How does an antibody grip a surface where greasy side chains, exposed backbone and charges of both signs lie close together? Each needs a different partner, and all must be reached at once. The target here is an L,D-TPase catalytic domain-containing protein from Bacillota, and the binder is an antibody Fv.

Target: MNPIPQRKIMIRRSSRQIELYDGNQLLACYPCAVGKNATPTPLGNYAVSTKVINPGGAFGTRWLGLSLPDYGIHGTNKPSSIGTQASLGCIRMHNHHVEALYNQVGVGTPVVITE

Starting Fv: VH: QVQLQQSGPRLVRPSQTLSLTCAISGDSITSDYGSSSWIRQSPSRGLEWLGRTYYDGDFDNEYAVSVKSRITVNPDTSRNQFTLQLNSVTPEDTALYYCARTHEKTELHVFHYWGQGTLVTVSS VL: QSALTQPASVSGSPGQSITISCTGTSSDVRTSDSITWYQQHPDKAPKVLLYYVSKRPSGVSSRFSGSKSGNTASLTISGLQAEDQADYHCSSVNGDSEHVFGGGTKLTVL

The predicted pose of the binder on its target:
């Protein structure tokens, strides 16, 4: 019997962490950058809407679009910004981390952004 | 409508700096993740991306490995334009130079808008 | 350095379908979603035909279609017309975030 996917992404805006769950089990925790105070990453309940390999530019190696237009979880060419409030609202990850996350989630995976 | 207008010299001597300017109308160079690139075209190499500047709260730059040691792309927000500087040119840099911009945040790989092109000859 | 390989020229008659190939490495093509095709008429700048392998911008005829298999992306033009005579360029974004272009294909409509 194939396992039923119960994957969920939790983003902790205040601690700048991304958590990947399978049901109640934490599979991974990654540091991230979030939006600046003037352009905050919006809290809420979303889902992965699109997936792109090699989007280019500021997005690094992967793009995971949210069900919120113009927002996504992506890689970066600014790795020194990871762990800070540096973006215009998107969530930045190290390229290696977003590549790992990309391979473990699909379109429709819940994404919850909290403090 | 976004339009890109190029200007700059058509003849540059070897070892000097090639400088070109691209003026943007109908869009801001500081638009969210807006990307401004220089691309050249020659019979021997076809189209070749050289580099870009883009805005994500600050300007950041990315250059092709083949020219990284010689290239600078500079944004100018007050004039809503960006420039190419390519140092130490040789005849191999003779090409038709284009500026180009992307359209939307999720289409950063797509050059939707192109300038008219400037044929630059590097010759003594 | 990695380059995308296109045939130098292709030809077809009005009404026929033709396909232009664009072959690269796995990171240039197979594992990249960011594949773009440009059409370029003489003395004009390139124009986007397809992006993300197969998406058409508004105003581009459905006669242009794109696909990807393995390390090869393909542009297909059905119902060939005289105005399709132009140069065609493929491009991708590789794993190092560089844009790479094919050498271009000259399409002649006979």
């Amino acid at each position: 019997m194939n396992p039923i996917p119960q994957r969920k992404i939790m983003i902790r805006r205040s601690s700048r962490q991304i958590e990947l769950y399978d049901g109640n089990q934490l599979l991974a925790c990654y540091p991230c950058a979030v939006g600046k105070n003037a352009t905050p990453t919006p809290l809420g309940n979303y889902a992965v809407s699109t997936k792109v390999i090699n989007p280019g530019g500021a997005f690094g190696t992967r793009w995971l679009g949210l069900s919120l237009p113009d927002y996504g979880i992506h890689g970066t060419n600014k790795p020194s910004s990871i762990g800070t409030q540096a973006s215009l609202g998107c969530i930045r990850m190290h390229n290696h981390h977003v590549e790992a996350l990309y391979n473990q989630v699909g379109v429709g995976t819940p994404v919850v952004i909290t403090e | 409508q976004v339009q890109l207008q190029q200007s700059g010299p058509r003849l540059v001597r070897p070892s000097q700096t090639l400088s070109l300017t691209c003026a943007i109308s109908g869009d801001s160079i500081t638009s969210d993740y807006g990307s401004s690139s220089w691309i050249r075209q020659s019979p021997s190499r076809g189209l070749e991306w050289l580099g870009r500047t883009y805005y994500d709260g600050d300007f950041d730059n990315e250059y092709a490995v083949s020219v990284k040691s010689r290239i600078t792309v500079n944004p100018d927000t007050s004039r809503n334009q960006f420039t190419l500087q390519l140092n130490s040119v040789t005849p191999e840099d003779t090409a038709l130079y284009y500026c180009a911009r992307t359209h939307e945040k999720t289409e950063l790989h797509v050059f939707h808008y192109w300038g008219q092109g400037t044929l630059v000859t590097v010759s003594s | 350095q990695s380059a995308l390989t296109q045939p130098a020229s292709v030809s077809g008659s009005p009404g026929q379908s033709i396909t232009i190939s664009c072959t690269g490495t796995s990171s240039d093509v197979r594992t990249s979603d960011s594949i773009t095709w440009y059409q370029q008429h003489p003395d004009k700048a390139p124009k986007v035909l397809l992006y993300y392998v197969s998406k058409r911008p508004s105003g581009v005829s459905s006669r242009f279609s794109g696909s990807k298999s393995g390390n090869t992306a393909s542009l297909t033009i059905s119902g060939l017309q005289a105005e399709d005579q132009a140069d065609y360029h493929c491009s991708s974004v590789n794993g190092d975030s560089e844009h790479v272009f094919g050498g271009g294909t000259k399409l002649t409509v006979l």

Every structure here is predicted, and every effect on binding is computed from the modelled interface rather than measured. Numbering is sequential along each chain; binder residues carry VH or VL, and all others are the target's.

Initially, VH Tyr33 lies against Ala58, Phe59 and Leu88, VH Asp56 pairs with Lys78 and Arg92, and VL Asp33 hydrogen-bonds to the Ile53 backbone. Each candidate is made from the best design so far, the parent.

Problem: What happens with arginine in place of VH Tyr33, tryptophan in place of VH Tyr54, serine in place of VL Asp33 and aspartate in place of VL Gly95?

Solution: Computed binding goes down sharply. No reliable pose emerges, so blame cannot be assigned, though the substitutions alter residues holding Phe59, Asn77 and Ile53.

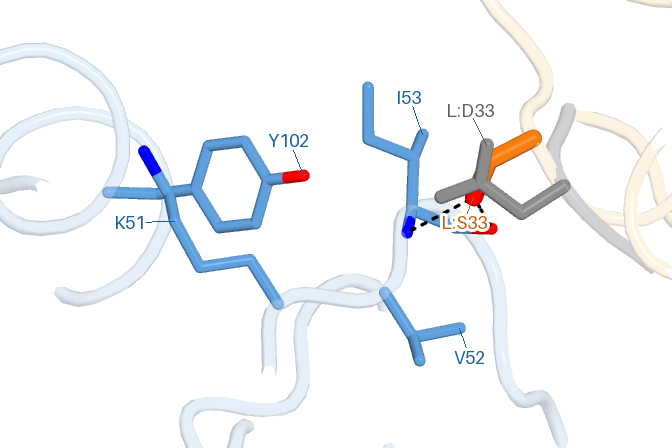
Serine in place of VL Asp33 near Val52 and Ile53, with old side chains gray, new ones orange and target residues blue. These views use one predicted model apiece and draw its polar contacts as dashes; the description keeps to bonds found in a majority of the models.

Problem: What about valine in place of VH Tyr33, tryptophan in place of VH Asp56, phenylalanine in place of VH Thr106 and leucine in place of VL Asp33?

Solution: Computed binding falls steeply. The complex cannot be placed with confidence, but tryptophan has no charge to sustain the salt bridges to Lys78 and Arg92.

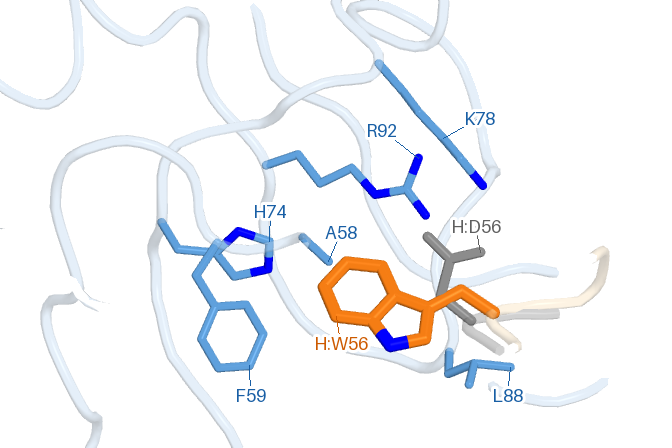
Tryptophan in place of VH Asp56, overlaid on the parent's pose near Lys78 and Arg92.

Problem: How do tryptophan in place of VH Tyr33 and tyrosine in place of VL Thr31 fare?

Solution: They bring computed binding down. Tryptophan keeps Phe59 but loses Ala58 and Leu88, suggesting that the larger ring fits less well. VL position 31 only grazes the target either way.

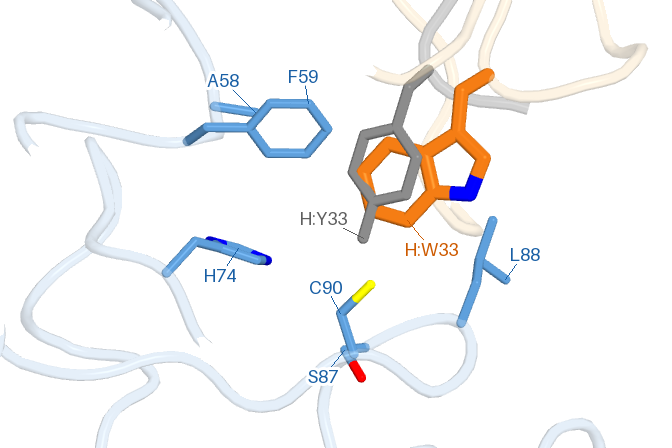
Tryptophan in place of VH Tyr33, beside Ala58, Phe59 and Leu88.

Problem: What follows from isoleucine in place of VH Tyr54, asparagine in place of VH Lys105, valine in place of VH Leu108 and tryptophan in place of VL Gly95?

Solution: Computed binding goes far down. Both CDR-H3 substitutions shorten side chains that rested on Phe59, a possible cause that the uncertain pose cannot confirm.

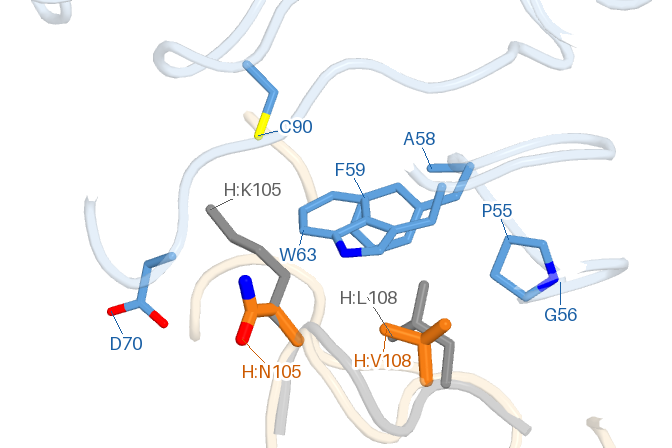
Asparagine in place of VH Lys105 and valine in place of VH Leu108, overlaid near Phe59 and Asp70.

Problem: What do glycine in place of VL Ser34 and isoleucine in place of VL Val93 do?

Solution: Computed binding holds about level, and the parent stays. Both positions give up hydrogen bonds to Asn54. Isoleucine packs there instead, and the shifted pose adds bonds to the Gly57 and Ala58 backbone, perhaps an even trade.

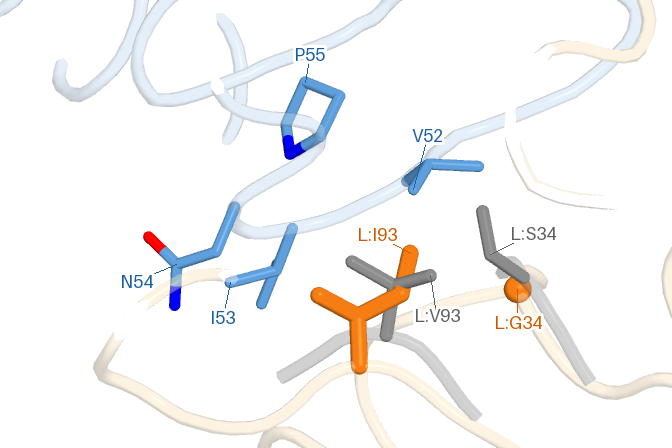
Glycine in place of VL Ser34 and isoleucine in place of VL Val93, around Asn54.

Problem: What comes of arginine in place of VH Asp60, lysine in place of VL Asp33, tryptophan in place of VL Tyr52 and asparagine in place of VL Ser97?

Solution: Computed binding drops heavily. There is no trustworthy pose, though putting positive charge beside Lys78 could cause repulsion.

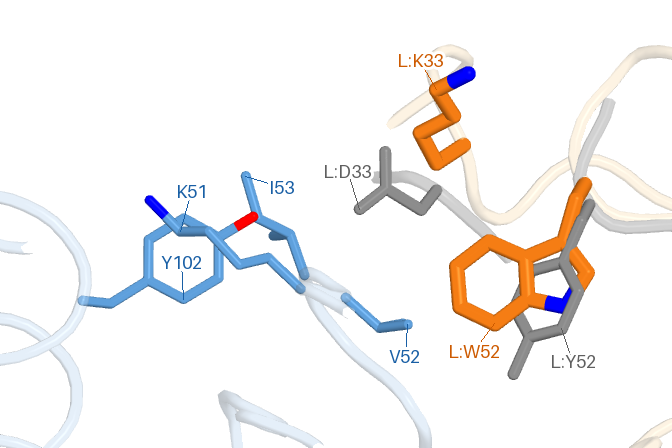
Lysine in place of VL Asp33 and tryptophan in place of VL Tyr52, overlaid near Lys51 and Val52.

Problem: How about tryptophan in place of VH Leu108 and leucine in place of VL Ser34?

Solution: Down goes computed binding. Tryptophan spreads across the loop from Pro55 to Phe59, and leucine meets Val52 and Pro55. However, the VL Ser34 bond to Asn54 and the main-chain pairing of VL Asp33 with Ile53 disappear, and the added packing apparently cannot compensate.

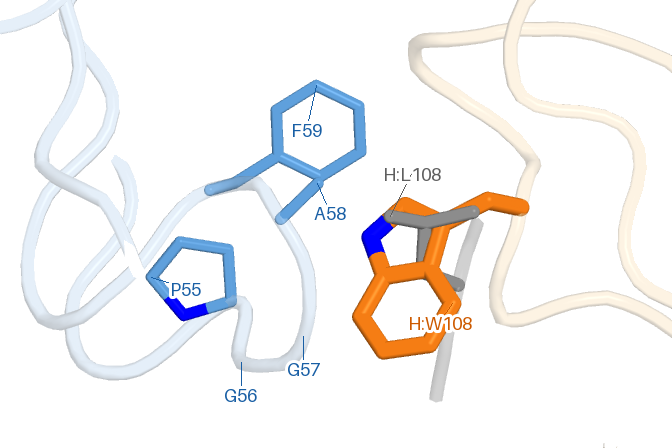
Tryptophan in place of VH Leu108, beside Pro55, Gly56, Gly57 and Phe59.

Problem: What results from phenylalanine in place of VH Leu108, arginine in place of VL Asp33 and serine in place of VL Val93?

Solution: Computed binding plunges. The aspartate that bonded to Ile53 is again replaced, but without a dependable pose the cause remains open.

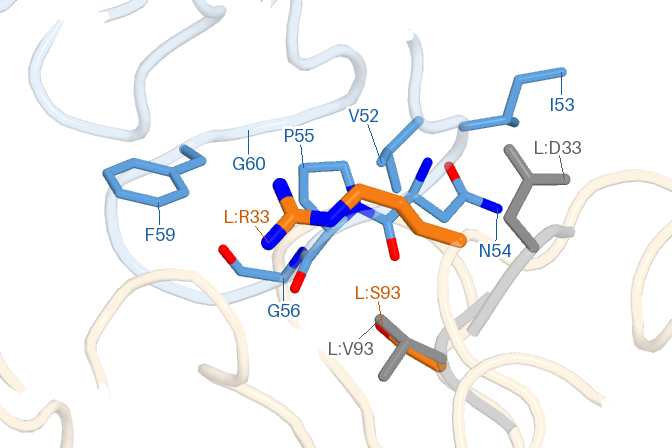
Arginine in place of VL Asp33 and serine in place of VL Val93, overlaid near Ile53 and Asn54.

Problem: What happens with arginine in place of VH Lys105, serine in place of VH Thr106 and phenylalanine in place of VH His109?

Solution: Computed binding goes up, and this candidate becomes the parent. Arginine, with its branched hydrogen-bond donor, links the backbones of Asp70 and Leu88, where lysine bonded only to the former. Serine bonds to Asp70, and phenylalanine covers hydrophobic Val52, whereas histidine merely brushed Pro55. Any of these CDR-H3 changes may contribute. The pose also shifts, leaving VL Asp33 paired with Lys51.

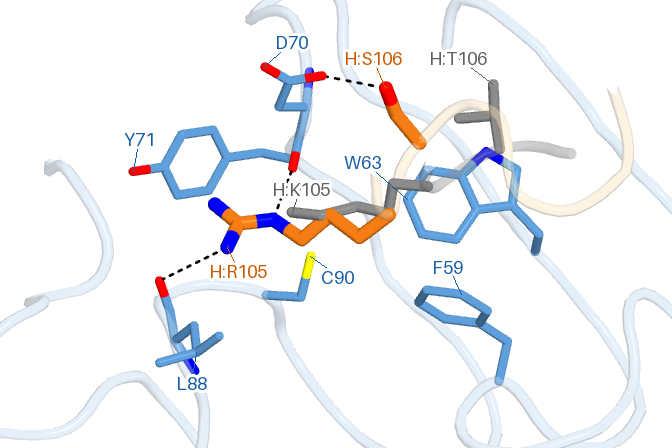
Arginine in place of VH Lys105 and serine in place of VH Thr106, near Trp63, Asp70 and Leu88.

Problem: How do tyrosine in place of VH Asp32, phenylalanine in place of VH Tyr33 and valine in place of VL Ser34 fare?

Solution: They send computed binding far down. Both rings reach Cys90, but the binder moves, breaking hydrogen bonds from VH Tyr54 to Asn77 and from VH Arg105 to Asp70. Those losses may outweigh the new packing.

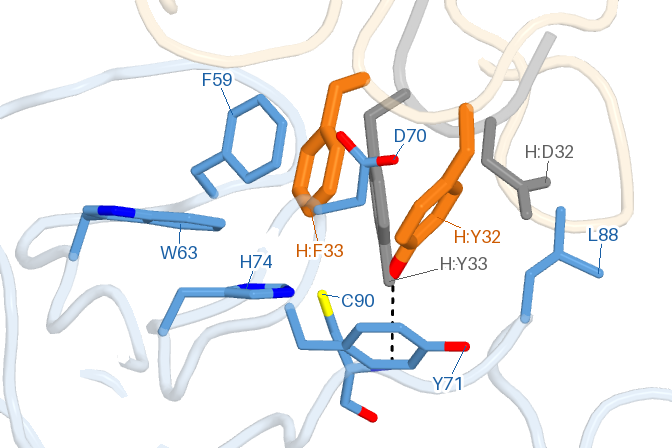
Tyrosine in place of VH Asp32 and phenylalanine in place of VH Tyr33, near Phe59, Leu88 and Cys90.

Problem: What about histidine in place of VH Leu108, lysine in place of VL Asp33 and arginine in place of VL Ser34?

Solution: A large fall in computed binding results. No credible pose forms, although new positive charges near Lys51 are plausible culprits.

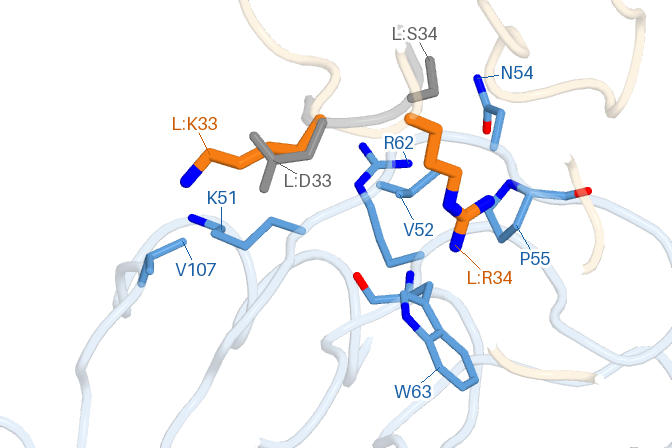
Lysine in place of VL Asp33 and arginine in place of VL Ser34, overlaid near Lys51 and Val52.

Problem: What do isoleucine in place of VH Arg52 and threonine in place of VL Val93 do?

Solution: Computed binding goes down. Neither position makes much contact before or after, so the effect may be indirect: the pose slides, separating VH Phe109 from Val52 and breaking the VH Ser106 bond to Asp70.

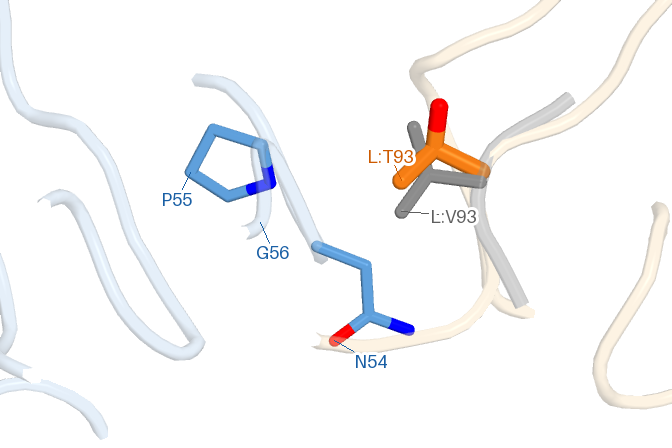
Threonine in place of VL Val93, near Asn54, Pro55 and Gly56.

Problem: What follows from valine in place of VH Arg105, glutamine in place of VL Asp33 and tyrosine in place of VL Ser97?

Solution: Computed binding sinks a long way. The Fv docks differently, with the new residues against Ala100, Glu19 and Pro31. Valine cannot reproduce arginine's bonds to Asp70 and Leu88, which may help explain the move.

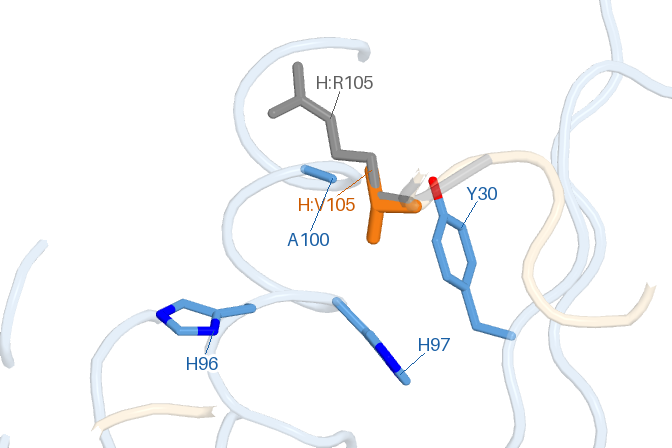
Valine in place of VH Arg105, near His96, His97 and Ala100.

Problem: What comes of glutamine in place of VH Ser106, methionine in place of VH Phe109, phenylalanine in place of VL Ser27 and isoleucine in place of VL Ser34?

Solution: This combination lowers computed binding. Glutamine touches Asp70 without serine's hydrogen bond, methionine leaves Val52, and VL position 27 loses Ile53. The cost may be shared.

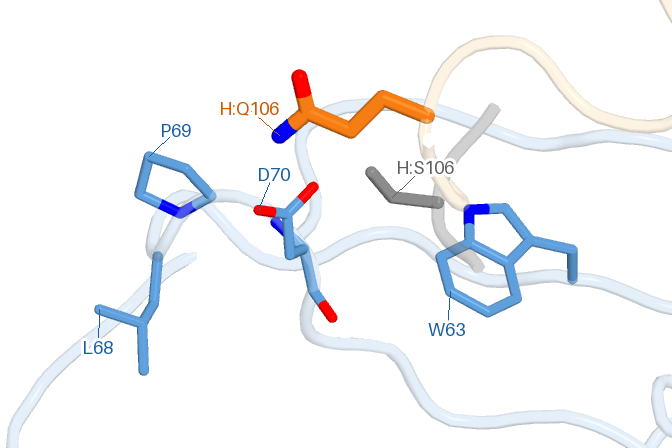
Glutamine in place of VH Ser106, beside Trp63, Pro69 and Asp70.

Problem: How about serine in place of VH Arg52 and leucine in place of VL Ser97?

Solution: Computed binding is essentially unchanged, so the parent remains. Leucine settles against Asn54, Gly60 and Thr61, while serine makes no lasting contact. The shifted pose costs the VH Tyr54 bond to Asn77, among other contacts, possibly cancelling the gains.

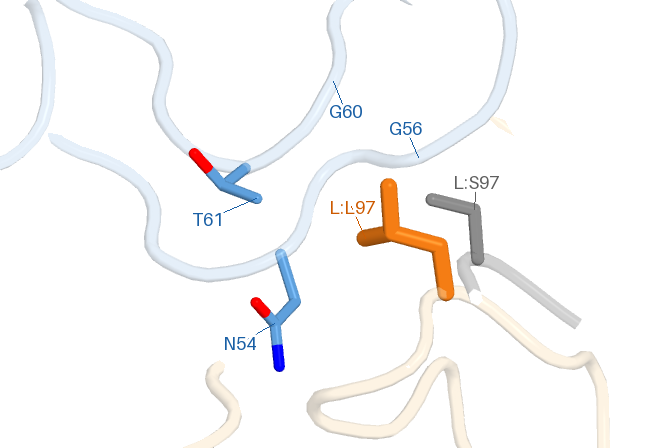
Leucine in place of VL Ser97, beside Asn54, Gly60 and Thr61.

Problem: What results from glutamate in place of VH Asp32, proline in place of VH Leu108, leucine in place of VL Val93 and serine in place of VL Gly95?

Solution: Up goes computed binding, making this the parent. Glutamate, longer than aspartate, reaches Arg92 for a salt bridge while staying against Leu88. Proline keeps the Phe59 contact and may stiffen CDR-H3. Leucine packs against Asn54, which the new serine only skims and the unchanged VL Ser97 now hydrogen-bonds. No single substitution can claim the gain.

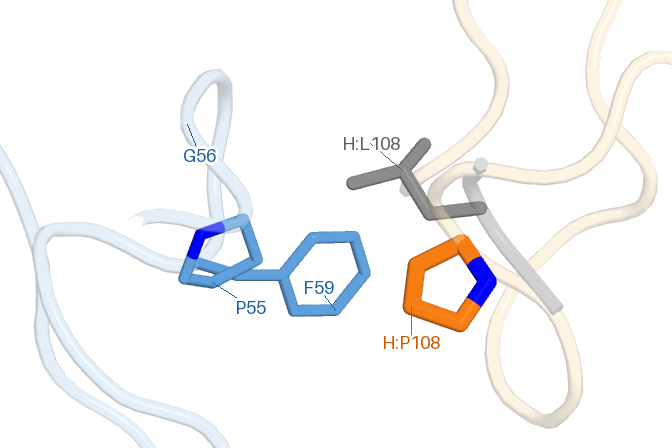
Proline in place of VH Leu108, near Pro55, Gly56 and Phe59.

Problem: What happens with arginine in place of VL Lys55 and asparagine in place of VL Asp96?

Solution: Computed binding goes up, and both substitutions are kept. Arginine just brushes Ser49 and Thr50, and VL position 96 has no steady partner, so these contacts do not explain the rise.

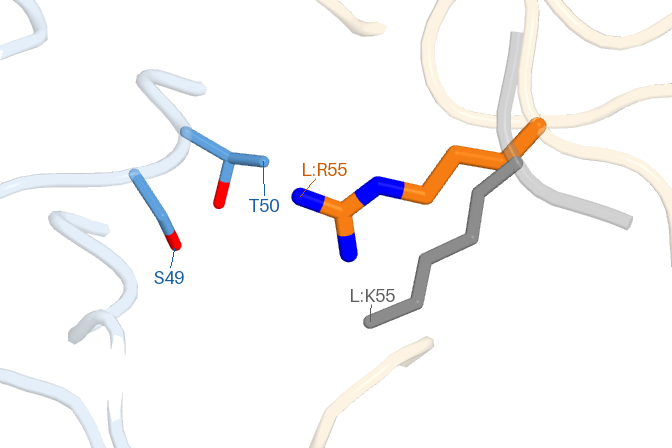
Arginine in place of VL Lys55, near Ser49 and Thr50.

That candidate is the best overall, with a confidently modelled interface and computed binding far above the start.

Final Fv: VH: QVQLQQSGPRLVRPSQTLSLTCAISGDSITSEYGSSSWIRQSPSRGLEWLGRTYYDGDFDNEYAVSVKSRITVNPDTSRNQFTLQLNSVTPEDTALYYCARTHERSEPFVFHYWGQGTLVTVSS VL: QSALTQPASVSGSPGQSITISCTGTSSDVRTSDSITWYQQHPDKAPKVLLYYVSRRPSGVSSRFSGSKSGNTASLTISGLQAEDQADYHCSSLNSNSEHVFGGGTKLTVL

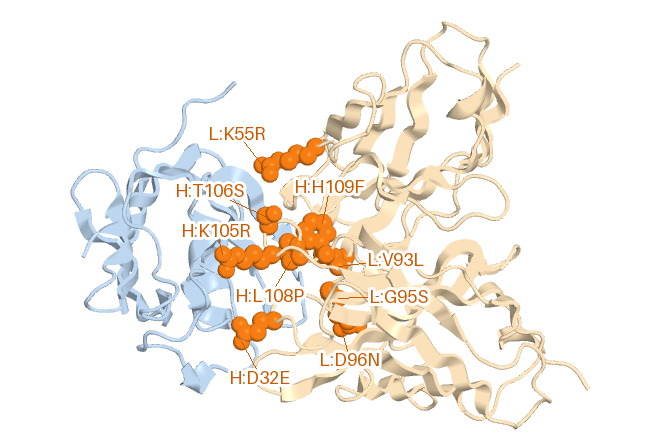
The final complex, with the target pale blue, the binder pale orange and side chains that differ from the start as orange spheres.

What does this target want? At its centre, the predictions favor a CDR-H3 that combines hydrogen bonding with nonpolar packing. VH Arg105 spans the Asp70 and Leu88 backbones, small VH Ser106 bonds to Asp70, VH Pro108 rests on Phe59 and Trp63, and VH Phe109 covers Val52.

Around it, they favor tyrosines at VH 33, VH 54 and VL 52 for packing, and aspartates at VH 56, 58 and 60 around Lys78. VH Glu32 lies against Leu88, though its Arg92 bridge is absent from the final model. Short polar residues, VL Ser32, VL Asp33 and VL Ser97, bond to the exposed backbone from Lys51 to Asn54.

The predictions discourage replacing VL Asp33 or VH Tyr33, enlarging VL Ser34, introducing positive charge beside Lys51 or Lys78, and trading hydrogen bonds for much larger side chains. Each warning comes from combined substitutions, so it describes a pattern whose individual causes remain untested.